Client: My nanobody covers a patch of strands, loops and helix on the UbiC transcription regulator-associated domain-containing protein of Levilactobacillus acidifarinae.

Target sequence, possibly a single domain: MALDAKREQLNHESYMIASAIKTAAAVGKSEATVRVHNEISEESIKNLSRYGILIANTVMDANSFKYTFTIVDASDK

Starting nanobody, numbered sequentially rather than by an antibody scheme: QVQLVESGGGSVQAGGSLRLSCVASGDIDSIVNLGWFRQAPGKEREGVAALNTEDGITYYADSVKGRFTVSLDNAKNTVYLQMNSLKPEDTALYYCAAETVFRSPSGGRIYKLYWGQGTQVTVSA

The predicted pose of the binder on its target:
């Protein structure tokens, strides 16, 4: 119900982050910047680090988080 | 707030080995990931290997799997990259990087990545 909807939003934002990173890598950028509503989970950060993707910067606004990720260019196609 | 100093770079022939070291100092309790990145001339920087400081889980780029090993000596605050079976395409400036976290006044987590100055690795045919 409400918990299920929140879980789906968090899952969607994790997918949005992964997609933005892949898109930036495809055009040869070494960083991707993504704005999401929810704070990224520690588990998602662990998963990203296993693919060589780290958070270079965080900016918090009133209702959102802007993350800058460093991109591994070589392996995820 | 975190300082990283790399060492151990140099020139070797293909098939050789090198071990890189990176000493972390400053606010080291804030470090959640330690990693190695590299940048060859005319190319974008790429991830090589990373280690999570909480659980010790490691990651390797496909191009280095089986040849490179990342490890951490907590007592010395030093992360290592053992590079074996080196190839000319491994030639690059290698950077140590530390992903840190701290709490904002509002309670959210703020992440920041710190970089060393880099150490050169040159592999000749």
């Amino acid at each position: 119900m409400a918990l299920d909807a929140k879980r789906e939003q968090l899952n969607h934002e994790s997918y949005m982050i992964a997609s933005a990173i892949k898109t930036a890598a495809a055009v040869g950028k070494s960083e991707a910047t993504v704005r999401v509503h929810n704070e990224i989970s520690e588990e998602s950060i662990k998963n990203l680090s296993r693919y060589g993707i780290l958070i270079a910067n965080t900016v918090m606004d009133a209702n959102s988080f802007k993350y800058t990720f460093t991109i591994v260019d070589a392996s995820d196609k | 707030q975190v300082q990283l100093v790399e060492s151990g770079g140099g020139s070797v022939q293909a098939g050789g080995s090198l071990r890189l070291s990176c000493v972390a100092s400053g606010d080291i309790d804030s470090i959640v990931n330690l990693g190695w990145f590299r940048q060859a001339p005319g190319k974008e920087r790429e991830g090589v290997a990373a280690l999570n400081t909480e659980d010790g889980i490691t990651y390797y780029a496909d191009s280095v799997k089986g040849r490179f090993t990342v490890s951490l000596d907590n007592a010395k605050n030093t992360v290592y990259l053992q590079m074996n079976s080196l190839k000319p395409e491994d030639t690059a400036l290698y950077y140590c990087a530390a992903e840190t976290v701290f709490r904002s006044p509002s309670g959210g987590r703020i992440y920041k990545l710190y970089w060393g100055q880099g150490t050169q690795v040159t592999v000749s045919a």

Consultant: Its CDR3 runs along the target strand around A56 and T58, while CDR2 lies near the target's K46 and R50. All structures and binding outcomes here are computed, not measured.

Client: Binder I57, in CDR2, rests against target R50. What consequence does I57R have for binding?

Consultant: Essentially none is predicted, so the starting sequence remains the working design. The arginine puts a positive charge near target R50, apparently at little cost.

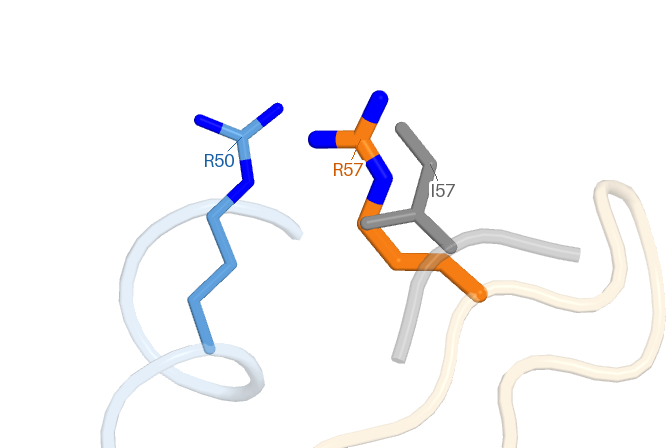
I57R beside target R50, with the old side chain gray, the new one orange and target residues blue. Each close-up shows one of several predicted models, with close polar atoms joined by dashes; the discussion ignores those that don't recur across predictions.

Client: G108 in CDR3 only grazes target E39 and M60. Does G108R strengthen binding?

Consultant: Yes, it is predicted to, and this becomes the working design. R108 lies against target E39, M60 and F65, and binder Y59 gains contact with target V72. The long side chain probably covers nonpolar surface that glycine leaves bare, while bringing positive charge toward an acid.

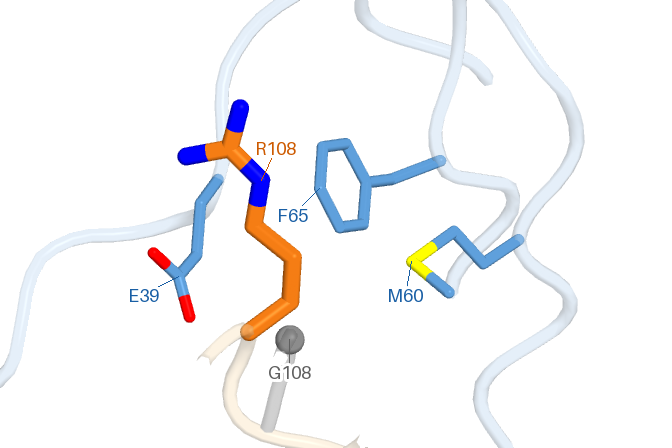
G108R with target E39, M60 and F65.

Client: Binder R109 forms a salt bridge with target E39, hydrogen-bonds to E39 and the I40 backbone, and touches E42. Is R109D beneficial, detrimental or neutral?

Consultant: Highly detrimental in the prediction, with no reliable binding pose. Aspartate is much shorter and would bring negative charge toward the target's glutamates.

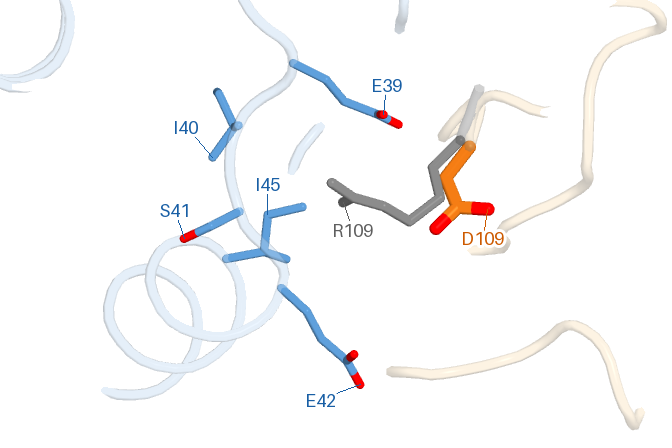
R109D with target E39, I40, S41, E42 and I45.

Client: Does R109I, replacing that same arginine, lose affinity?

Consultant: Yes, the predicted loss is large, and the complex is again uncertain. Isoleucine is uncharged, so repulsion cannot be the whole story. Arginine's reach, charge and hydrogen bonding probably matter in themselves.

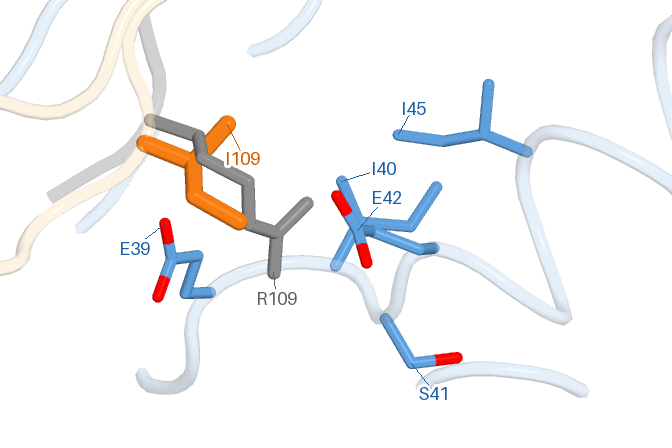
R109I laid onto the earlier design's pose, with target E39, I40, E42 and I45.

Client: N33 in CDR1 touches target L54. What is the expected outcome of N33T?

Consultant: Probably unchanged binding, so it is not kept. Threonine still touches L54, suggesting that either small side chain serves. Binder Y59 trades target Y51 and V72 for S49, and binder E44 loses a hydrogen bond to target S30.

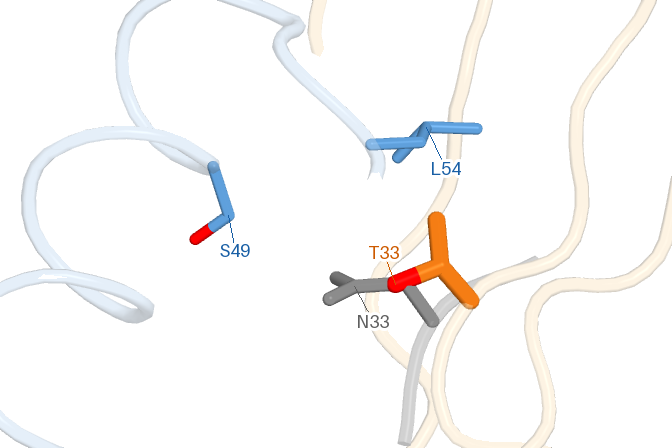
N33T with target S49 and L54.

Client: Binder Y111 sits against target I45 and I55, with backbone hydrogen bonds to T58. What does R109Y+Y111N, which also replaces the arginine at target E39, do to binding?

Consultant: Predicted binding becomes far weaker, and no dependable pose emerges. The pair removes both a positive charge and a ring covering nonpolar residues, and either loss could be responsible.

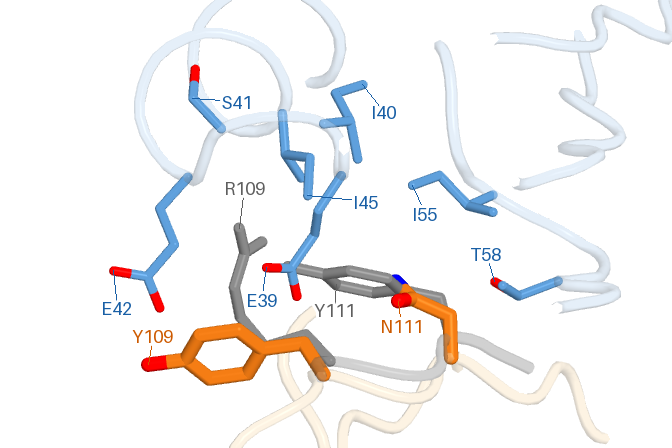
R109Y+Y111N laid onto the earlier design's pose, with target E39, E42, I45, I55 and T58.

Client: Binder I110 contacts target T58 and M60. Does I110E strengthen binding?

Consultant: No, modelled binding gets weaker. Glutamate keeps M60 but loses T58, while binder R108 leaves target E39 and hydrogen-bonds to the target's D61 backbone. A charged group probably suits this surface less than a branched hydrocarbon does.

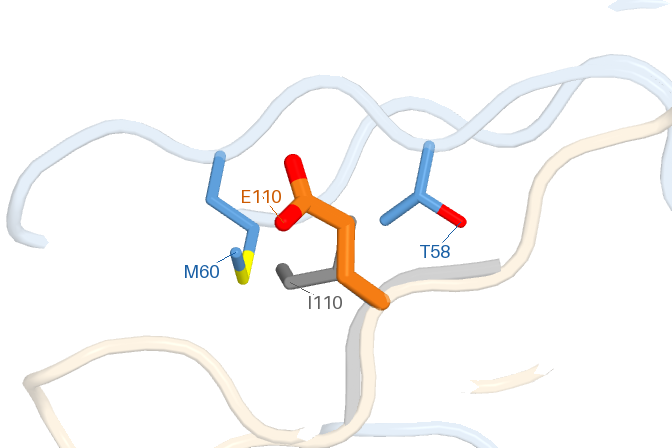
I110E with target T58 and M60.

Client: Binder L113 touches target A56 and pairs with its backbone. How would you label R109F+L113W, which also replaces the arginine at target E39?

Consultant: Detrimental, by prediction. The nanobody adopts a different pose, with F109 against target N11 and W113 making no consistent contact. The rings apparently cannot sustain the original arrangement, though their effects are not separable.

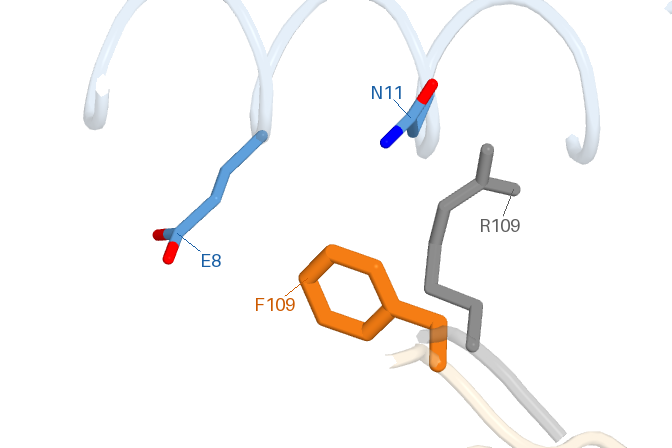
R109F with target E8 and N11, the old binder laid onto the new pose.

Client: I110L+L113Y alters the binder residues on target T58, M60 and A56. Does it lose affinity?

Consultant: Yes, a great deal in the model, leaving no trustworthy pose. Tyrosine may be too bulky beside the target strand, but leucine's different branching could also contribute.

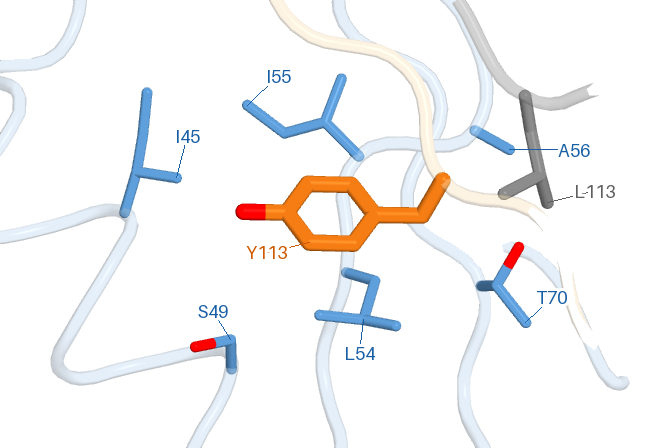
L113Y with target L54, I55, A56 and T70.

Client: What should I expect from N33I+L113V, at the binder's contacts with target L54 and A56?

Consultant: Probably greatly diminished binding, as the prediction finds no convincing complex. Both replacements are nonpolar and branch close to the backbone, so shape may be the difficulty. Neither can be singled out.

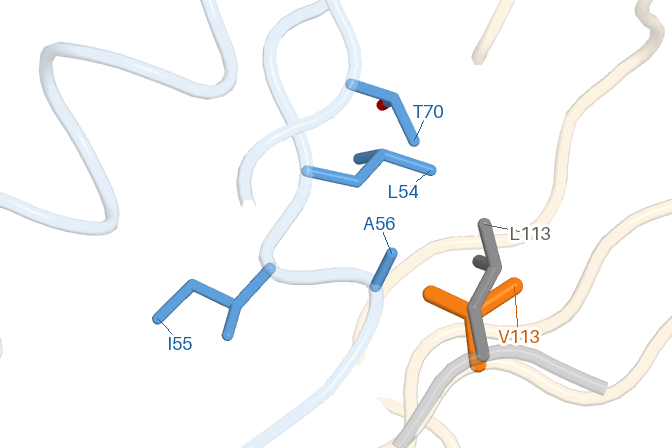
L113V with target L54, I55, A56 and T70.

Client: Binder Y59 touches target R50, Y51, G52 and V72, and L113 is still on target A56. What consequence does Y59M+L113M have?

Consultant: Predicted binding becomes stronger, and both changes join the working design. M59 contacts target G52 and L54. M113 keeps the backbone pairing and touches target L54, A56 and T70. Binder R45 takes over hydrogen bonding to target S30 from binder E44, and binder F37 leaves L54. Flexible methionines may mould well to this surface, though the credit belongs to the pair.

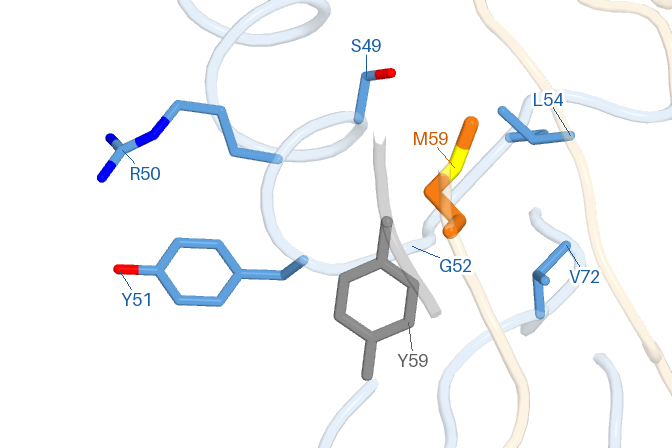
Y59M with target R50, Y51, G52, L54 and V72.

Client: Binder T53 has no consistent target contact, while E99 touches target L54 and hydrogen-bonds to the I55 backbone. Does T53V+E99N strengthen binding?

Consultant: No, computed binding stays about the same, and the pair is set aside. V53 stays clear of the target. N99 keeps the hydrogen bond, perhaps explaining the tolerance, although it and binder M113 both lose L54.

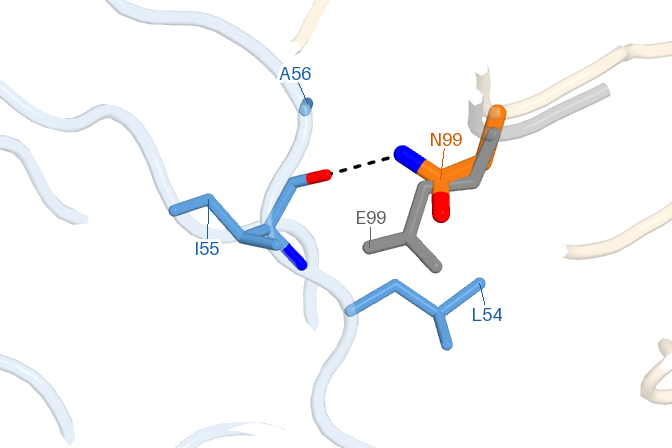
E99N with target L54, I55 and A56.

Client: Binder N52 just brushes target S49, and Y111 covers target I45 and I55. Which label fits N52P+Y111M?

Consultant: Severely detrimental, according to the prediction, with the pose unresolved. Proline could distort CDR2, or methionine could be a poor substitute for a flat ring.

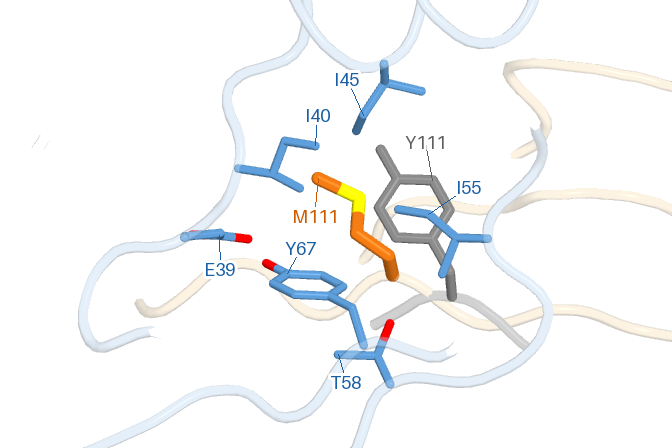
Y111M with target I40, I45, I55, T58 and Y67.

Client: Does Y111D alone, at that same contact with target I45 and I55, lose affinity?

Consultant: Yes, predicted affinity falls sharply, and no pose is reliable. A short, charged side chain would probably leave those isoleucines uncovered and be costly to bury.

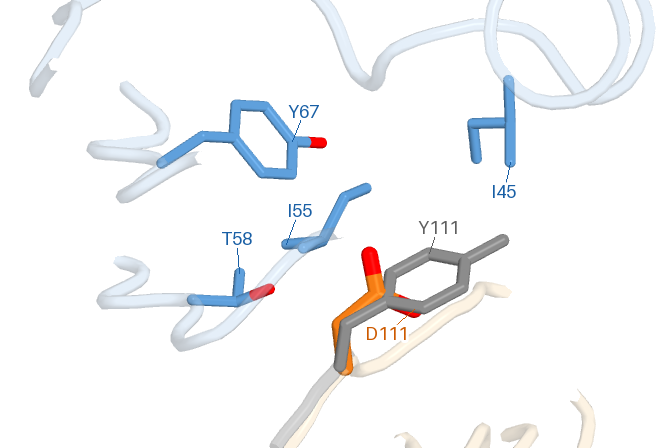
Y111D laid onto the earlier design's pose, with target I45, I55, T58 and Y67.

Client: Binder R109 bridges to target E39, and M113 lies on target L54, A56 and T70. What is the expected outcome of R109H+M113H?

Consultant: Probably much poorer binding, without a credible pose. Histidine is shorter than arginine and mostly uncharged, and it is more polar and rigid than methionine. Both sites could suffer.

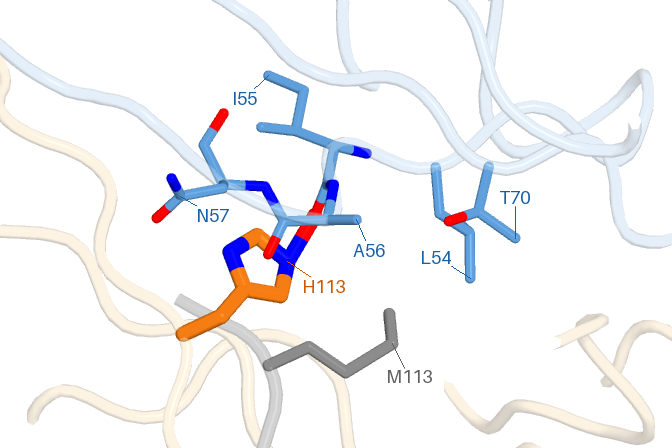
M113H with target L54, A56, N57 and T70.

Client: What does E99T+Y111L do, given that binder E99 meets target L54 and I55, and Y111 meets target I45 and I55?

Consultant: Modelled binding becomes far weaker, with no firm placement of the nanobody. Leucine may lack the ring's breadth, or threonine may fall short of the target backbone.

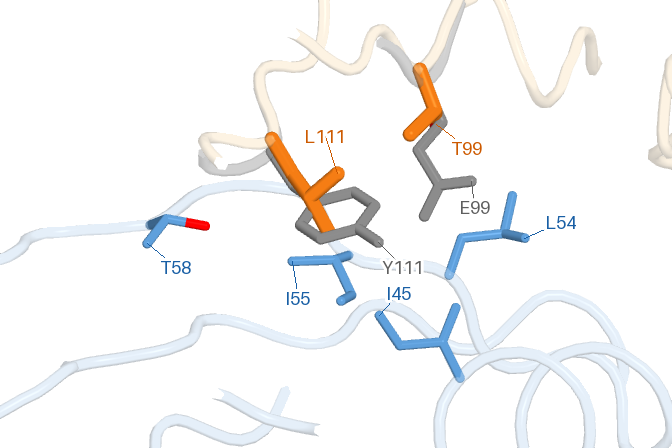
E99T+Y111L laid onto the earlier design's pose, with target I45, L54, I55 and T58.

Client: Does Y111F strengthen binding at target I45 and I55?

Consultant: No, predicted binding stays about the same, so tyrosine remains. Phenylalanine keeps both isoleucine contacts and the backbone bonds to target T58. This suggests that the ring matters and the hydroxyl is dispensable.

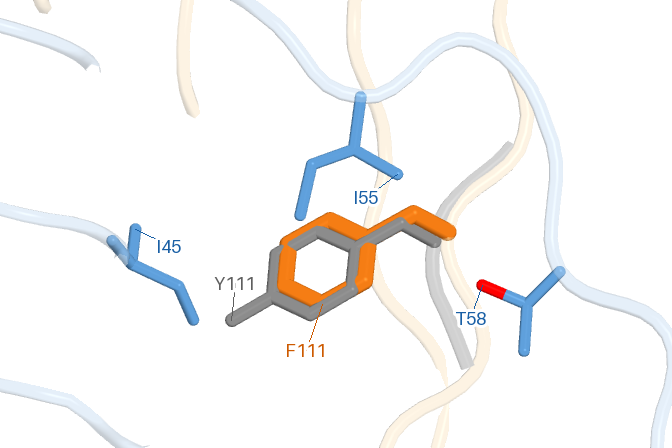
Y111F with target I45, I55 and T58.

Client: Binder N33 touches target L54, and I57 now has no lasting target contact. How would you label N33H+I57R?

Consultant: Beneficial in the prediction, and both enter the working design. H33 rests on L54, while R57 sits near the like-charged target R50. Histidine may offer leucine a broader face, but the contacts do not clearly explain the gain. I57R alone was neutral in a different background, which does not settle the credit here.

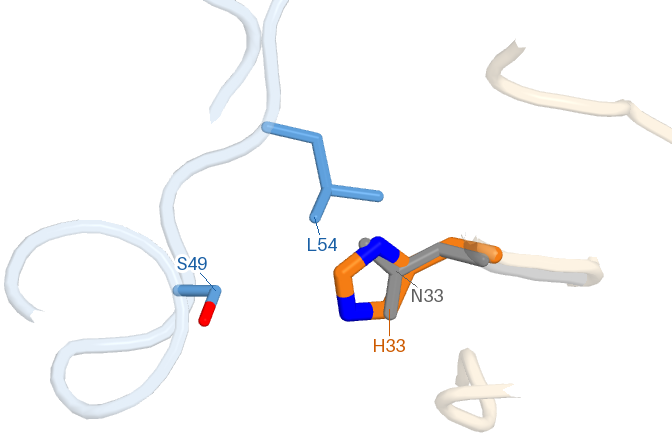
N33H with target S49 and L54.

Client: In this working design, binder T53 still lacks a regular contact, and E99 still meets target L54 and the I55 backbone. Does T53V+E99N lose affinity here?

Consultant: Yes, predicted affinity drops. V53 remains off the target and N99 keeps both partners, while binder F37 loses target T70. That hardly explains the drop, but it shows that a pair tolerated in one background can be costly in another.

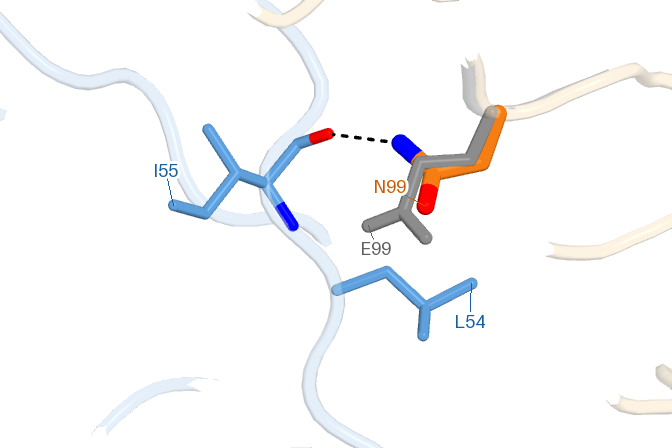
E99N with target L54 and I55.

Client: Which candidate is best overall?

Consultant: The one carrying N33H+I57R+Y59M+G108R+L113M. Its interface is modelled confidently, and its predicted binding is far better than that of the starting nanobody.

Its sequence: QVQLVESGGGSVQAGGSLRLSCVASGDIDSIVHLGWFRQAPGKEREGVAALNTEDGRTMYADSVKGRFTVSLDNAKNTVYLQMNSLKPEDTALYYCAAETVFRSPSGRRIYKMYWGQGTQVTVSA

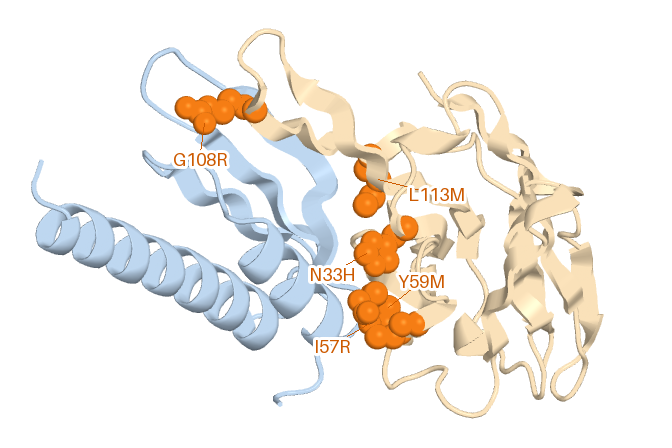
The final complex, with the target pale blue, the binder pale orange and side chains that differ from the start as orange spheres.

Client: What does this target want from a binder?

Consultant: The predictions favor a CDR3 that pairs with the target backbone at A56 and T58 and matches the chemistry alongside. Binder positions 108 and 109 suit arginine: R108 covers target M60 and F65, both bridge to target E39, and R109 also bridges to E42. Position 110 prefers isoleucine to glutamate over target T58 and M60, and 111 suits tyrosine or phenylalanine against target I45 and I55.

Around target L54, T70 and V72, the favored binder combination is methionine at 59 and 113, histidine at 33 and glutamate at 99, although those positions are mostly judged through paired changes.

The predictions argue against replacing R109, putting acids at 109 to 111, or removing the ring at 111. Rings or valine at 113 also warrant caution, since every candidate carrying one fares worse, though always alongside another change.